# Antibody mutations against an Anopheles christyi exonuclease domain-containing protein

A helical glutamate, its charge set among hydrophobic side chains, marked this site on the exonuclease domain-containing protein of Anopheles christyi. The binder was an antibody Fv. All structures and outcomes described here were computed predictions, and none was measured experimentally.

Target sequence: MSQMSVQNLVWIDLEMTGLDVDEDRILEMACIITDSQLNIIAKGPNIIINEPDTVLDRMDSWCKDHHGKSGLIAAVKKSTYSLEQAEKDVLDFVKKYCPQRSCPMA

Starting design: VH: EVQLVESGGGLVQPGGSLRLSCAASGFLLFLHAIHWVRQAPGKGLEWVASIGIRSGRTSYADSVKGRFTISADTSKNTAYLQMNSLRAEDTAVYYCARVVKYPDSDTYAYDYWGQGTLVTVSS VL: DIQMTQSPSSLSASVGDRVTITCRASQSIGNYLAWYQQKPGKAPKLLIYSASSLQSGVPSRFSGSRSGTDFTLTISSLQPEDFATYYCQQLLRSYSPSTFGQGTKVEIK

Here is the predicted structure of the unmutated complex.
């Protein structure tokens, strides 16, 4: 049974190829739902998104080192998810807890 | 199914104001950018304003700068165009469009458009 | 400011004809160019992104090419449903100003 409320908060965390939120590519997307008092209501998908080597190779040295050490680069190469599919999965999850996507994003 | 629906158009006197809405469904507005484009009767397409939703970065055409404000409310999955000090030459159909960044090229296009809302500025 | 100059402003052609439409940018824009089709009373529809890449669901008779700052949209064999106005567009960043060409009206004889 979903706990739908306009008071719920949607939290989306992104790992990216860099720090430019408008221009860099998304490598990982994670989503959770909380109530207005920050109690976790649901943990949604944590999706790693495939990107080609040309995208990954363009990251600066800090990003390459950081994401390499975390294992994210290897997981990105293995992933079969596109950004479009990841967005669809997150949207389907959010719909269960937020009427017509009326919940604030954090 | 990705959809954009504009609303808020109508007849207004010169100097008046309107607020247009662009309601998004089937995608998370938070992950995209939104542009407003207008088309005067019998004329071509004219870009009006842009917003990068996550950064809040905006751009405006010179013809509307200082009079129009683009904004978004991610909790309602809706973008807005506040239009003040309207002039007869602002008469047009106003479209909102979603910007996509293509992974294979790092280039941009408007992959989805709304059907438009008519704004008529007339005495 | 980047200007997009589109030609011709209109053309008439028969079903089956090869049609070309050109667009010139006032400065280098790389492959940051898209082509749109608009039918009367309808919103524009994306045909080509990145100068030459075909959008999903668009018939293969549409193609795009680039030579420097000159861009071409080609319809290899014109169909009755291709009667429309076509626009080129430059867009360099997700939030940046954009410019459209003036449009090309394609009429079927």
């Amino acid at each position: 049974m979903s706990q739908m409320s306009v008071q719920n908060l949607v939290w989306i965390d992104l790992e990216m190829t860099g720090l430019d939120v408008d221009e860099d590519r998304i490598l990982e997307m994670a989503c959770i739902i909380t109530d207005s008092q920050l109690n976790i209501i649901a943990k949604g998908p944590n999706i790693i998104i495939n990107e080609p080597d040309t995208v990954l190779d363009r990251m600066d040295s800090w990003c390459k080192d950081h994401h390499g050490k975390s294992g994210l680069i290897a997981a990105v190469k293995k992933s079969t998810y596109s950004l479009e599919q990841a967005e669809k999965d997150v949207l389907d999850f959010v719909k269960k807890y937020c009427p017509q996507r009326s919940c604030p994003m954090a | 199914e990705v959809q954009l629906v504009e609303s808020g158009g109508g007849l207004v006197q010169p100097g008046g104001s309107l607020r247009l809405s662009c309601a998004a469904s089937g995608f998370l507005l938070f992950l995209h950018a939104i542009h407003w484009v207008r088309q005067a009767p019998g004329k071509g397409l004219e870009w009006v304003a842009s917003i990068g939703i996550r950064s809040g970065r905006t751009s405006y055409a010179d013809s509307v700068k200082g009079r129009f404000t683009i904004s978004a409310d991610t909790s309602k999955n809706t973008a807005y165009l506040q239009m003040n000090s309207l002039r007869a030459e602002d008469t047009a159909v106003y479209y909102c469009a979603r910007v996509v960044k293509y992974p294979d090229s790092d280039t941009y296009a408007y992959d989805y458009w709304g059907q438009g809302t008519l704004v008529t500025v007339s005495s | 400011d980047i200007q997009m100059t589109q030609s011709p402003s209109s053309l008439s052609a028969s079903v089956g004809d090869r049609v070309t439409i050109t667009c010139r940018a006032s400065q280098s824009i790389g492959n940051y160019l898209a082509w749109y089709q608009q039918k009367p009373g309808k919103a524009p529809k994306l045909l080509i992104y990145s100068a030459s890449s075909l959008q999903s669901g668009v018939p293969s008779r549409f193609s795009g090419s680039r030579s420097g700052t000159d861009f071409t949209l080609t319809i290899s064999s014109l169909q009755p449903e291709d009667f429309a106005t076509y626009y080129c567009q430059q867009l360099l960043r997700s939030y940046s100003p954009s410019t459209f060409g003036q449009g090309t009206k394609v009429e079927i004889k």

Residues were numbered sequentially along each chain, not by an antibody scheme. In the starting model, which served as the first working design, heavy CDR-H1 met that glutamate, target Glu87, and its nonpolar neighbours. CDR-H2, CDR-H3 and light CDR-L3 gathered around a charged target loop carrying Asp20, Asp22, Glu23 and Arg25.

## Trial 1: heavy L28G

Heavy L28G made a far poorer predicted binder than the working design. Heavy Leu28 had rested against target Val90 and Leu91 while its backbone hydrogen-bonded to Glu87. The variant could not be placed reliably, but glycine probably gave up that hydrophobic packing and loosened CDR-H1.

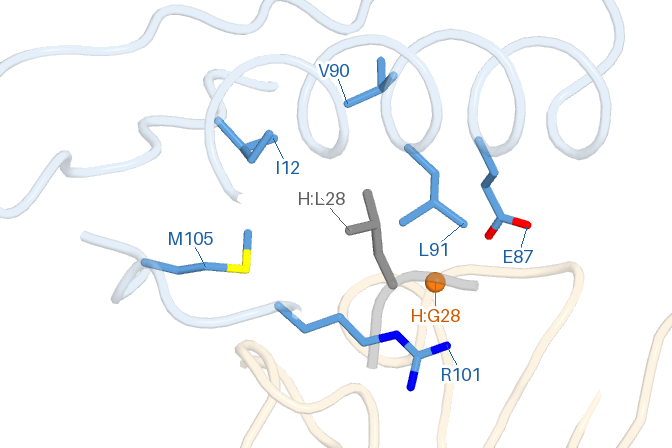
Heavy L28G is shown near target Glu87, Val90 and Leu91, with the old residue gray, the new one orange and the target's residues blue. These views use one predicted model apiece and draw its polar contacts as dashes; the text goes by what most predictions agree on, which may be fewer bonds.

## Trial 2: heavy G52K

Heavy G52K was predicted to impair binding. Heavy Gly52, in CDR-H2, had only grazed target Asp22. A lysine might seem a natural partner for that acid, but no dependable pose emerged, and the long side chain may simply have lacked room.

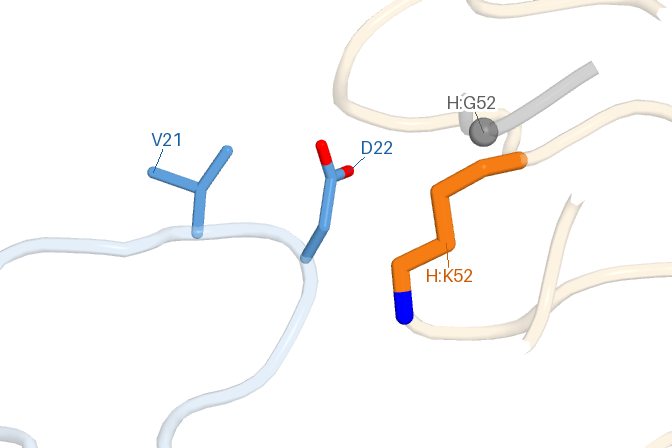
Heavy G52K is shown with target Val21 and Asp22.

## Trial 3: heavy G26S + heavy R57L

Heavy G26S + heavy R57L ranked worse. Heavy Gly26 had brushed target Leu91 and Arg101, while heavy Arg57 had formed salt bridges with target Asp20 and Asp22. Leucine's lack of charge was a plausible cause, though the uncertain pose and the paired mutations left the blame unassigned.

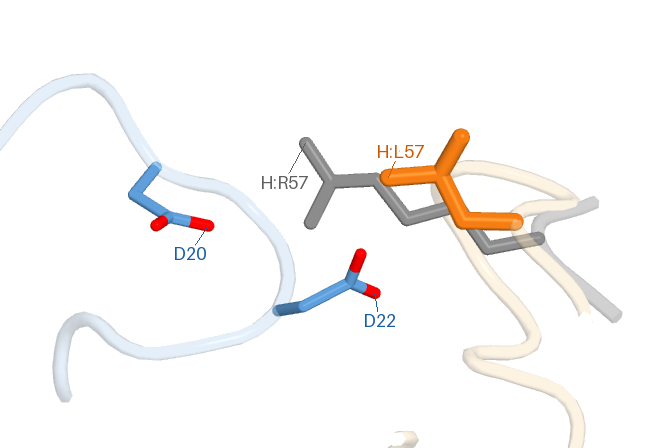
Heavy R57L is shown beside target Asp20 and Asp22.

## Trial 4: heavy F27I

With heavy F27I, predicted binding was essentially unchanged. Heavy Phe27 had made only glancing contact with target Glu87, Leu91 and Arg101, and isoleucine settled against Glu87. The aromatic ring appeared dispensable, but the closer contact brought no clear gain and the mutation was not kept.

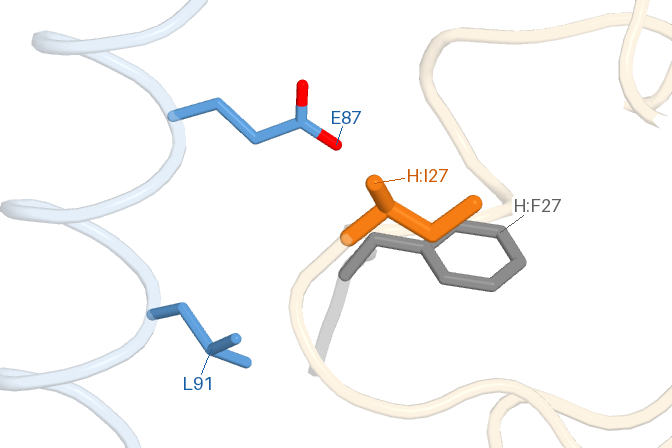
Heavy F27I is shown with target Glu87 and Leu91.

## Trial 5: light S94E

Light S94E left the design less likely to bind, by the model. Light Ser94, in CDR-L3, had hydrogen-bonded to target Glu23 through both backbone and side chain. The variant had no trustworthy pose, but replacing a hydroxyl donor with a carboxylate beside an acidic loop probably introduced repulsion.

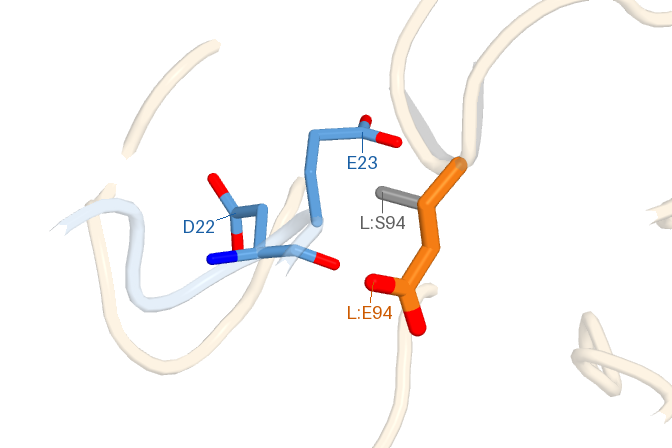
Light S94E is shown near target Asp22 and Glu23.

## Trial 6: heavy L31Q

Heavy L31Q sharply reduced predicted binding. Heavy Leu31 had nestled against Leu14 and Met29 on the target's strands, as well as Glu87. The model did not settle on a complex. Glutamine, although similar in size, presumably paid a price for bringing its polar amide onto a largely greasy surface.

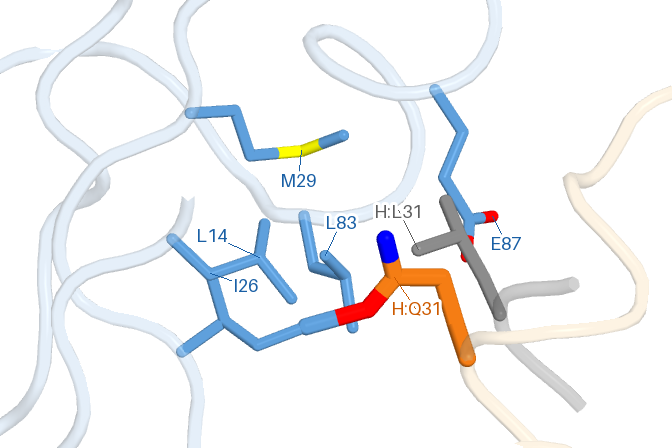
Heavy L31Q is shown among target Leu14, Ile26, Met29, Leu83 and Glu87.

## Trial 7: heavy D106S + light Y95W

Heavy D106S + light Y95W gave a poorer predicted binder. Heavy Asp106, in CDR-H3, had formed salt bridges with target Arg25 and Arg58, and light Tyr95 had leaned on target Asp22. Lost charge pairing, tryptophan's bulk or both could have been responsible, and there was no reliable structure to help decide.

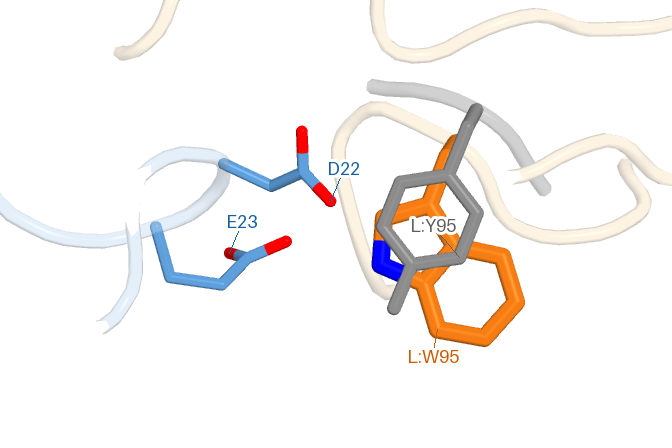
Light Y95W is shown with target Asp22 and Glu23.

## Trial 8: heavy F30Y + light Y95F

Heavy F30Y + light Y95F ranked about level with the working design and was not adopted. Heavy Tyr30 covered target Ile12 and Met105 as phenylalanine had, and light Phe95 still lay against target Asp22. The preserved packing suggested that the hydroxyl mattered little at either position.

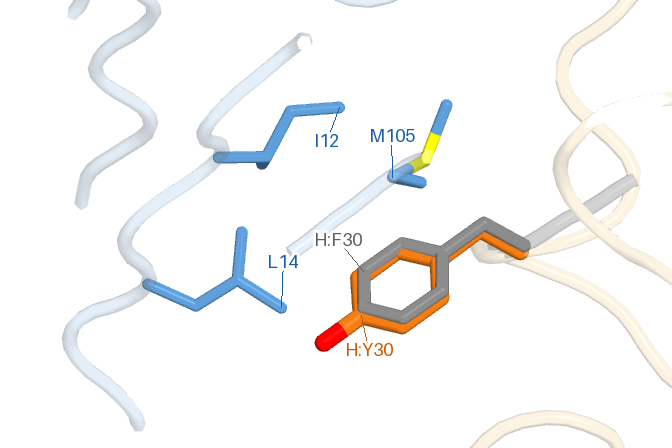
Heavy F30Y is shown near target Ile12, Leu14 and Met105.

## Trial 9: heavy L28I

Heavy L28I left predicted binding about the same. Isoleucine retained the backbone hydrogen bond to target Glu87 and the packing against Val90 and Leu91, and it also reached Ile12 and Met105. Either branched aliphatic residue seemed to suit this patch, but wider contact brought no advantage, so leucine stayed.

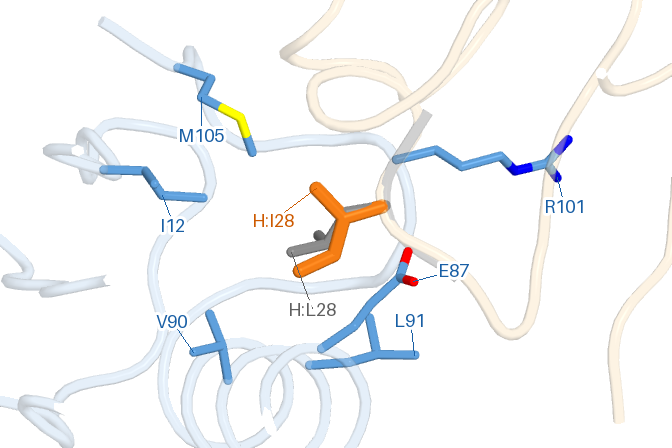
Heavy L28I is shown among target Ile12, Glu87, Val90, Leu91 and Met105.

## Trial 10: heavy F27M + heavy Y108P

Heavy F27M + heavy Y108P was predicted to improve binding, and both mutations entered the working design. Heavy Met27, much like phenylalanine, only skimmed target Glu87 and Leu91. Heavy Pro108 gave up the tyrosine's hydrogen bond to target Glu23 and made no lasting contact of its own.

The gains appeared elsewhere. Heavy Lys101 formed a salt bridge with target Glu23, heavy Ser55 added a backbone hydrogen bond to target Asp22, and heavy Asp106 pressed against target Arg58. Proline may have reshaped CDR-H3 favorably, but neither mutation was tested alone.

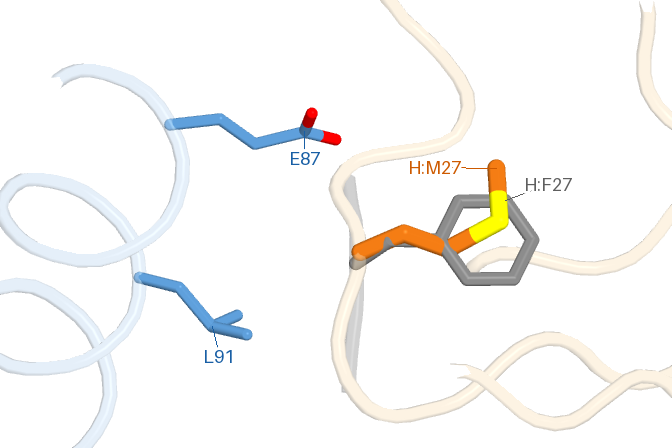
Heavy F27M is shown beside target Glu87 and Leu91.

## Trial 11: heavy S55R

Heavy S55R ranked worse than the new working design. Arginine kept the backbone hydrogen bond to target Asp22 but lost the one from the serine hydroxyl. Heavy Arg54 gained a backbone hydrogen bond to that aspartate, while heavy Arg57 lost its salt bridge to it. Extra positive charge apparently did not compensate for disturbing this compact polar network.

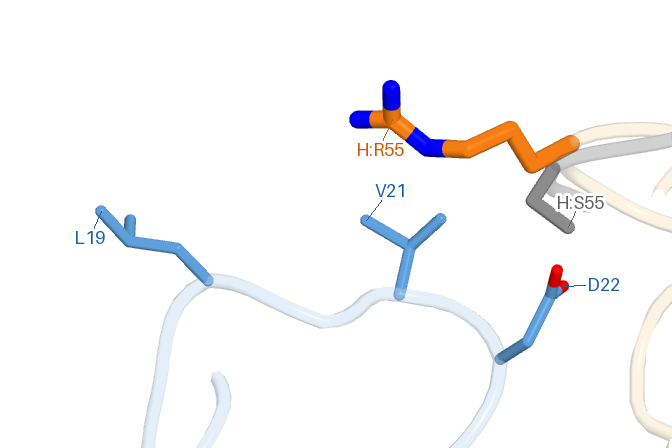
Heavy S55R is shown with target Leu19, Val21 and Asp22.

## Trial 12: heavy L28Y

Predicted binding was reduced by heavy L28Y. Tyrosine held the backbone hydrogen bond to target Glu87 and touched Ile12, Val90, Leu91 and Met105, but lacked leucine's packing against Glu87. Heavy His32 also lost its packing there, and light Ser94 lost its side-chain hydrogen bond to target Glu23. Since isoleucine had been tolerated, the larger ring may have nudged the antibody out of position.

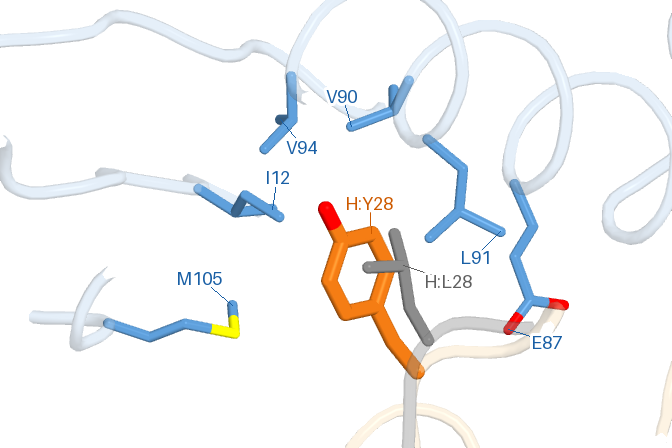
Heavy L28Y is shown among target Ile12, Glu87, Val90, Leu91 and Met105.

## Trial 13: heavy G52A

Heavy G52A made no clear difference to predicted binding, and glycine was retained. The added methyl turned a faint contact with target Asp22 into packing, while heavy Arg57 lost its salt bridge to target Asp20. Together with the lysine result, this suggested room for a small side chain.

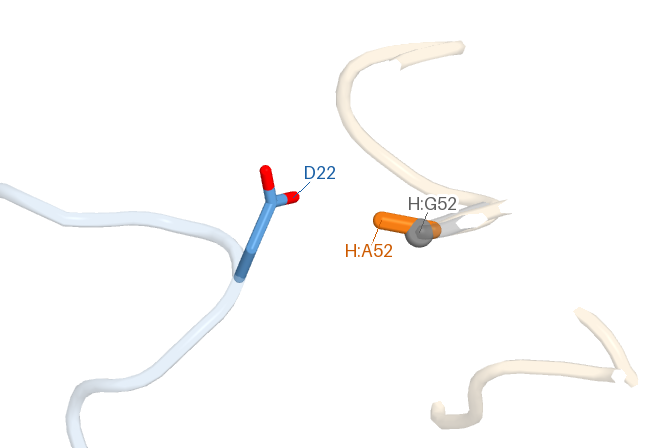
Heavy G52A is shown next to target Asp22.

## Trial 14: heavy F30D + heavy D106E

Heavy F30D + heavy D106E was far less likely to bind, by the model. Heavy Phe30 had covered target Ile12 and Met105, and heavy Asp106 had packed and paired its charge with target Arg58. No convincing pose remained. Putting a carboxylate on a hydrophobic patch looked harsher than lengthening an existing acid, but the effects were not separated.

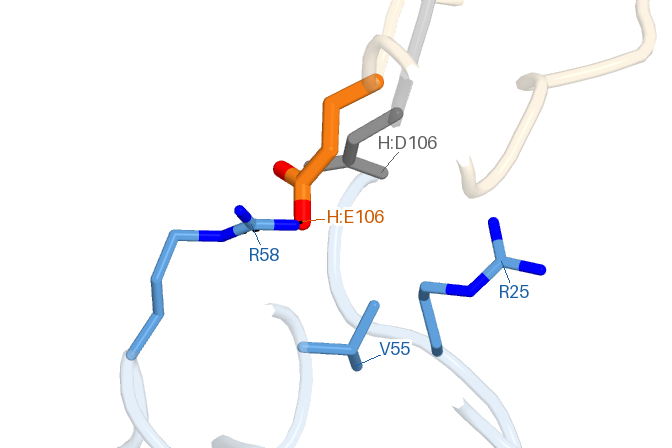
Heavy D106E is shown with target Arg25, Val55 and Arg58.

## Trial 15: heavy H32N + light Y95F

Heavy H32N + light Y95F ranked about the same and was not carried forward. Heavy Asn32 preserved histidine's hydrogen bond to target Glu87 without its packing, so an amide seemed an adequate substitute. Light Phe95 exchanged packing against target Asp22 and Glu23 for a backbone hydrogen bond to Glu23, with which light Arg93 also gained a salt bridge. The gains and losses may have cancelled.

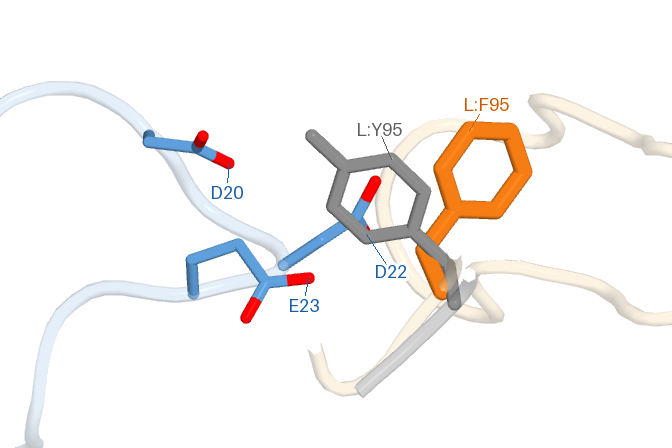
Light Y95F is shown near target Asp20, Asp22 and Glu23.

## Trial 16: heavy M27Q + heavy F30A

Heavy M27Q + heavy F30A was predicted to impair binding severely. Heavy Met27 had been peripheral, near target Glu87 and Leu91, whereas alanine removed the ring that had lain on target Ile12 and Met105. The variant's placement was uncertain. Loss of that ring was again the likelier cause, though glutamine could have contributed.

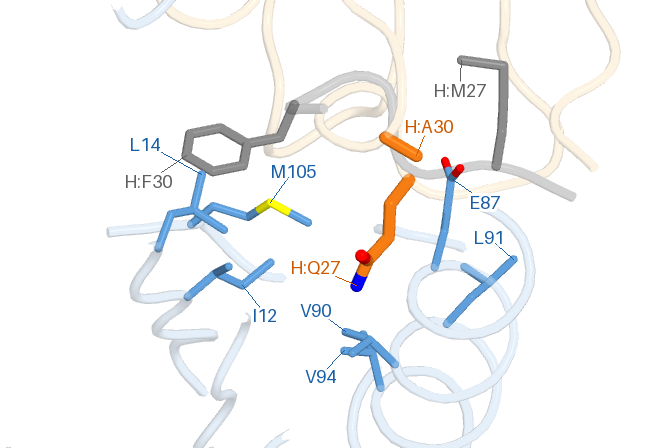
Heavy M27Q + heavy F30A is shown laid onto the earlier design's pose, near target Ile12, Glu87, Leu91 and Met105.

## Trial 17: light Y95I

Light Y95I produced a far better predicted binder and joined the working design. Tyrosine had rested against target Asp22 and Glu23, whereas isoleucine stayed against Asp22 and made a backbone hydrogen bond to Glu23. Heavy Arg54 gained packing with target Leu14, and heavy Ser55 lost its backbone hydrogen bond to target Asp22.

A compact, branched side chain may have fitted this loop better than an aromatic ring. However, light Phe95 had made the same backbone bond in trial 15 with no net benefit, so the contacts did not fully explain the size of the gain.

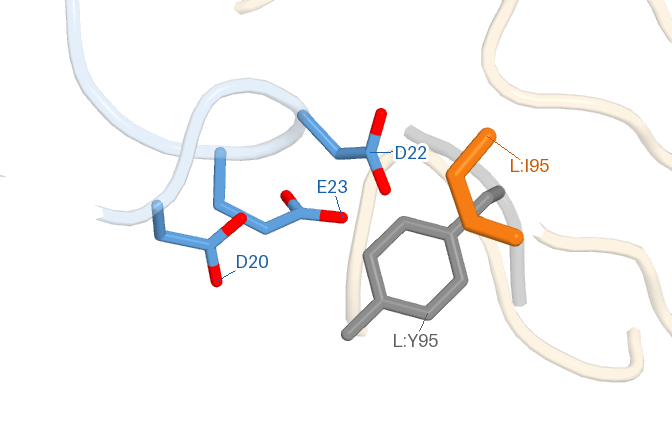
Light Y95I is shown with target Asp20, Asp22 and Glu23.

## The final design

The best design overall carried heavy F27M + heavy Y108P + light Y95I. It ranked far better than the start, although its interface was predicted with only moderate confidence.

Final sequence: VH: EVQLVESGGGLVQPGGSLRLSCAASGMLLFLHAIHWVRQAPGKGLEWVASIGIRSGRTSYADSVKGRFTISADTSKNTAYLQMNSLRAEDTAVYYCARVVKYPDSDTPAYDYWGQGTLVTVSS VL: DIQMTQSPSSLSASVGDRVTITCRASQSIGNYLAWYQQKPGKAPKLLIYSASSLQSGVPSRFSGSRSGTDFTLTISSLQPEDFATYYCQQLLRSISPSTFGQGTKVEIK

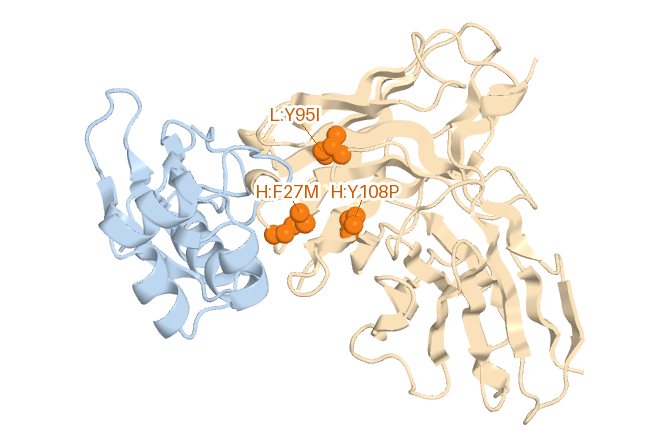
The whole final complex is shown with the target pale blue, the binder pale orange and the side chains of heavy Met27, heavy Pro108 and light Ile95 as orange spheres.

## What this target wanted from a binder

The predictions favored a hydrophobic CDR-H1 around target Glu87. That meant leucine or isoleucine at heavy 28 against target Val90 and Leu91, leucine at heavy 31 against target Leu14 and Met29, and probably an aromatic ring at heavy 30 over target Ile12. At heavy 32, either histidine or asparagine supplied a hydrogen bond to the glutamate.

Along the target's charged loop, they favored a close fit: glycine or alanine at heavy 52, serines at heavy 55 and light 94 to bond with target Asp22 and Glu23, and isoleucine at light 95. In CDR-H3, heavy Lys101 paired with target Glu23, and heavy Pro103 and Asp106 met target Arg58. Heavy Met27 and Pro108 were supported only as a pair.

The predictions argued against stripping the CDR-H1 hydrophobic anchors or making them polar, enlarging heavy 28 to tyrosine, and placing an acid at light 94. They also disfavored long basic side chains at heavy 52 and 55, despite the acidic target surface nearby.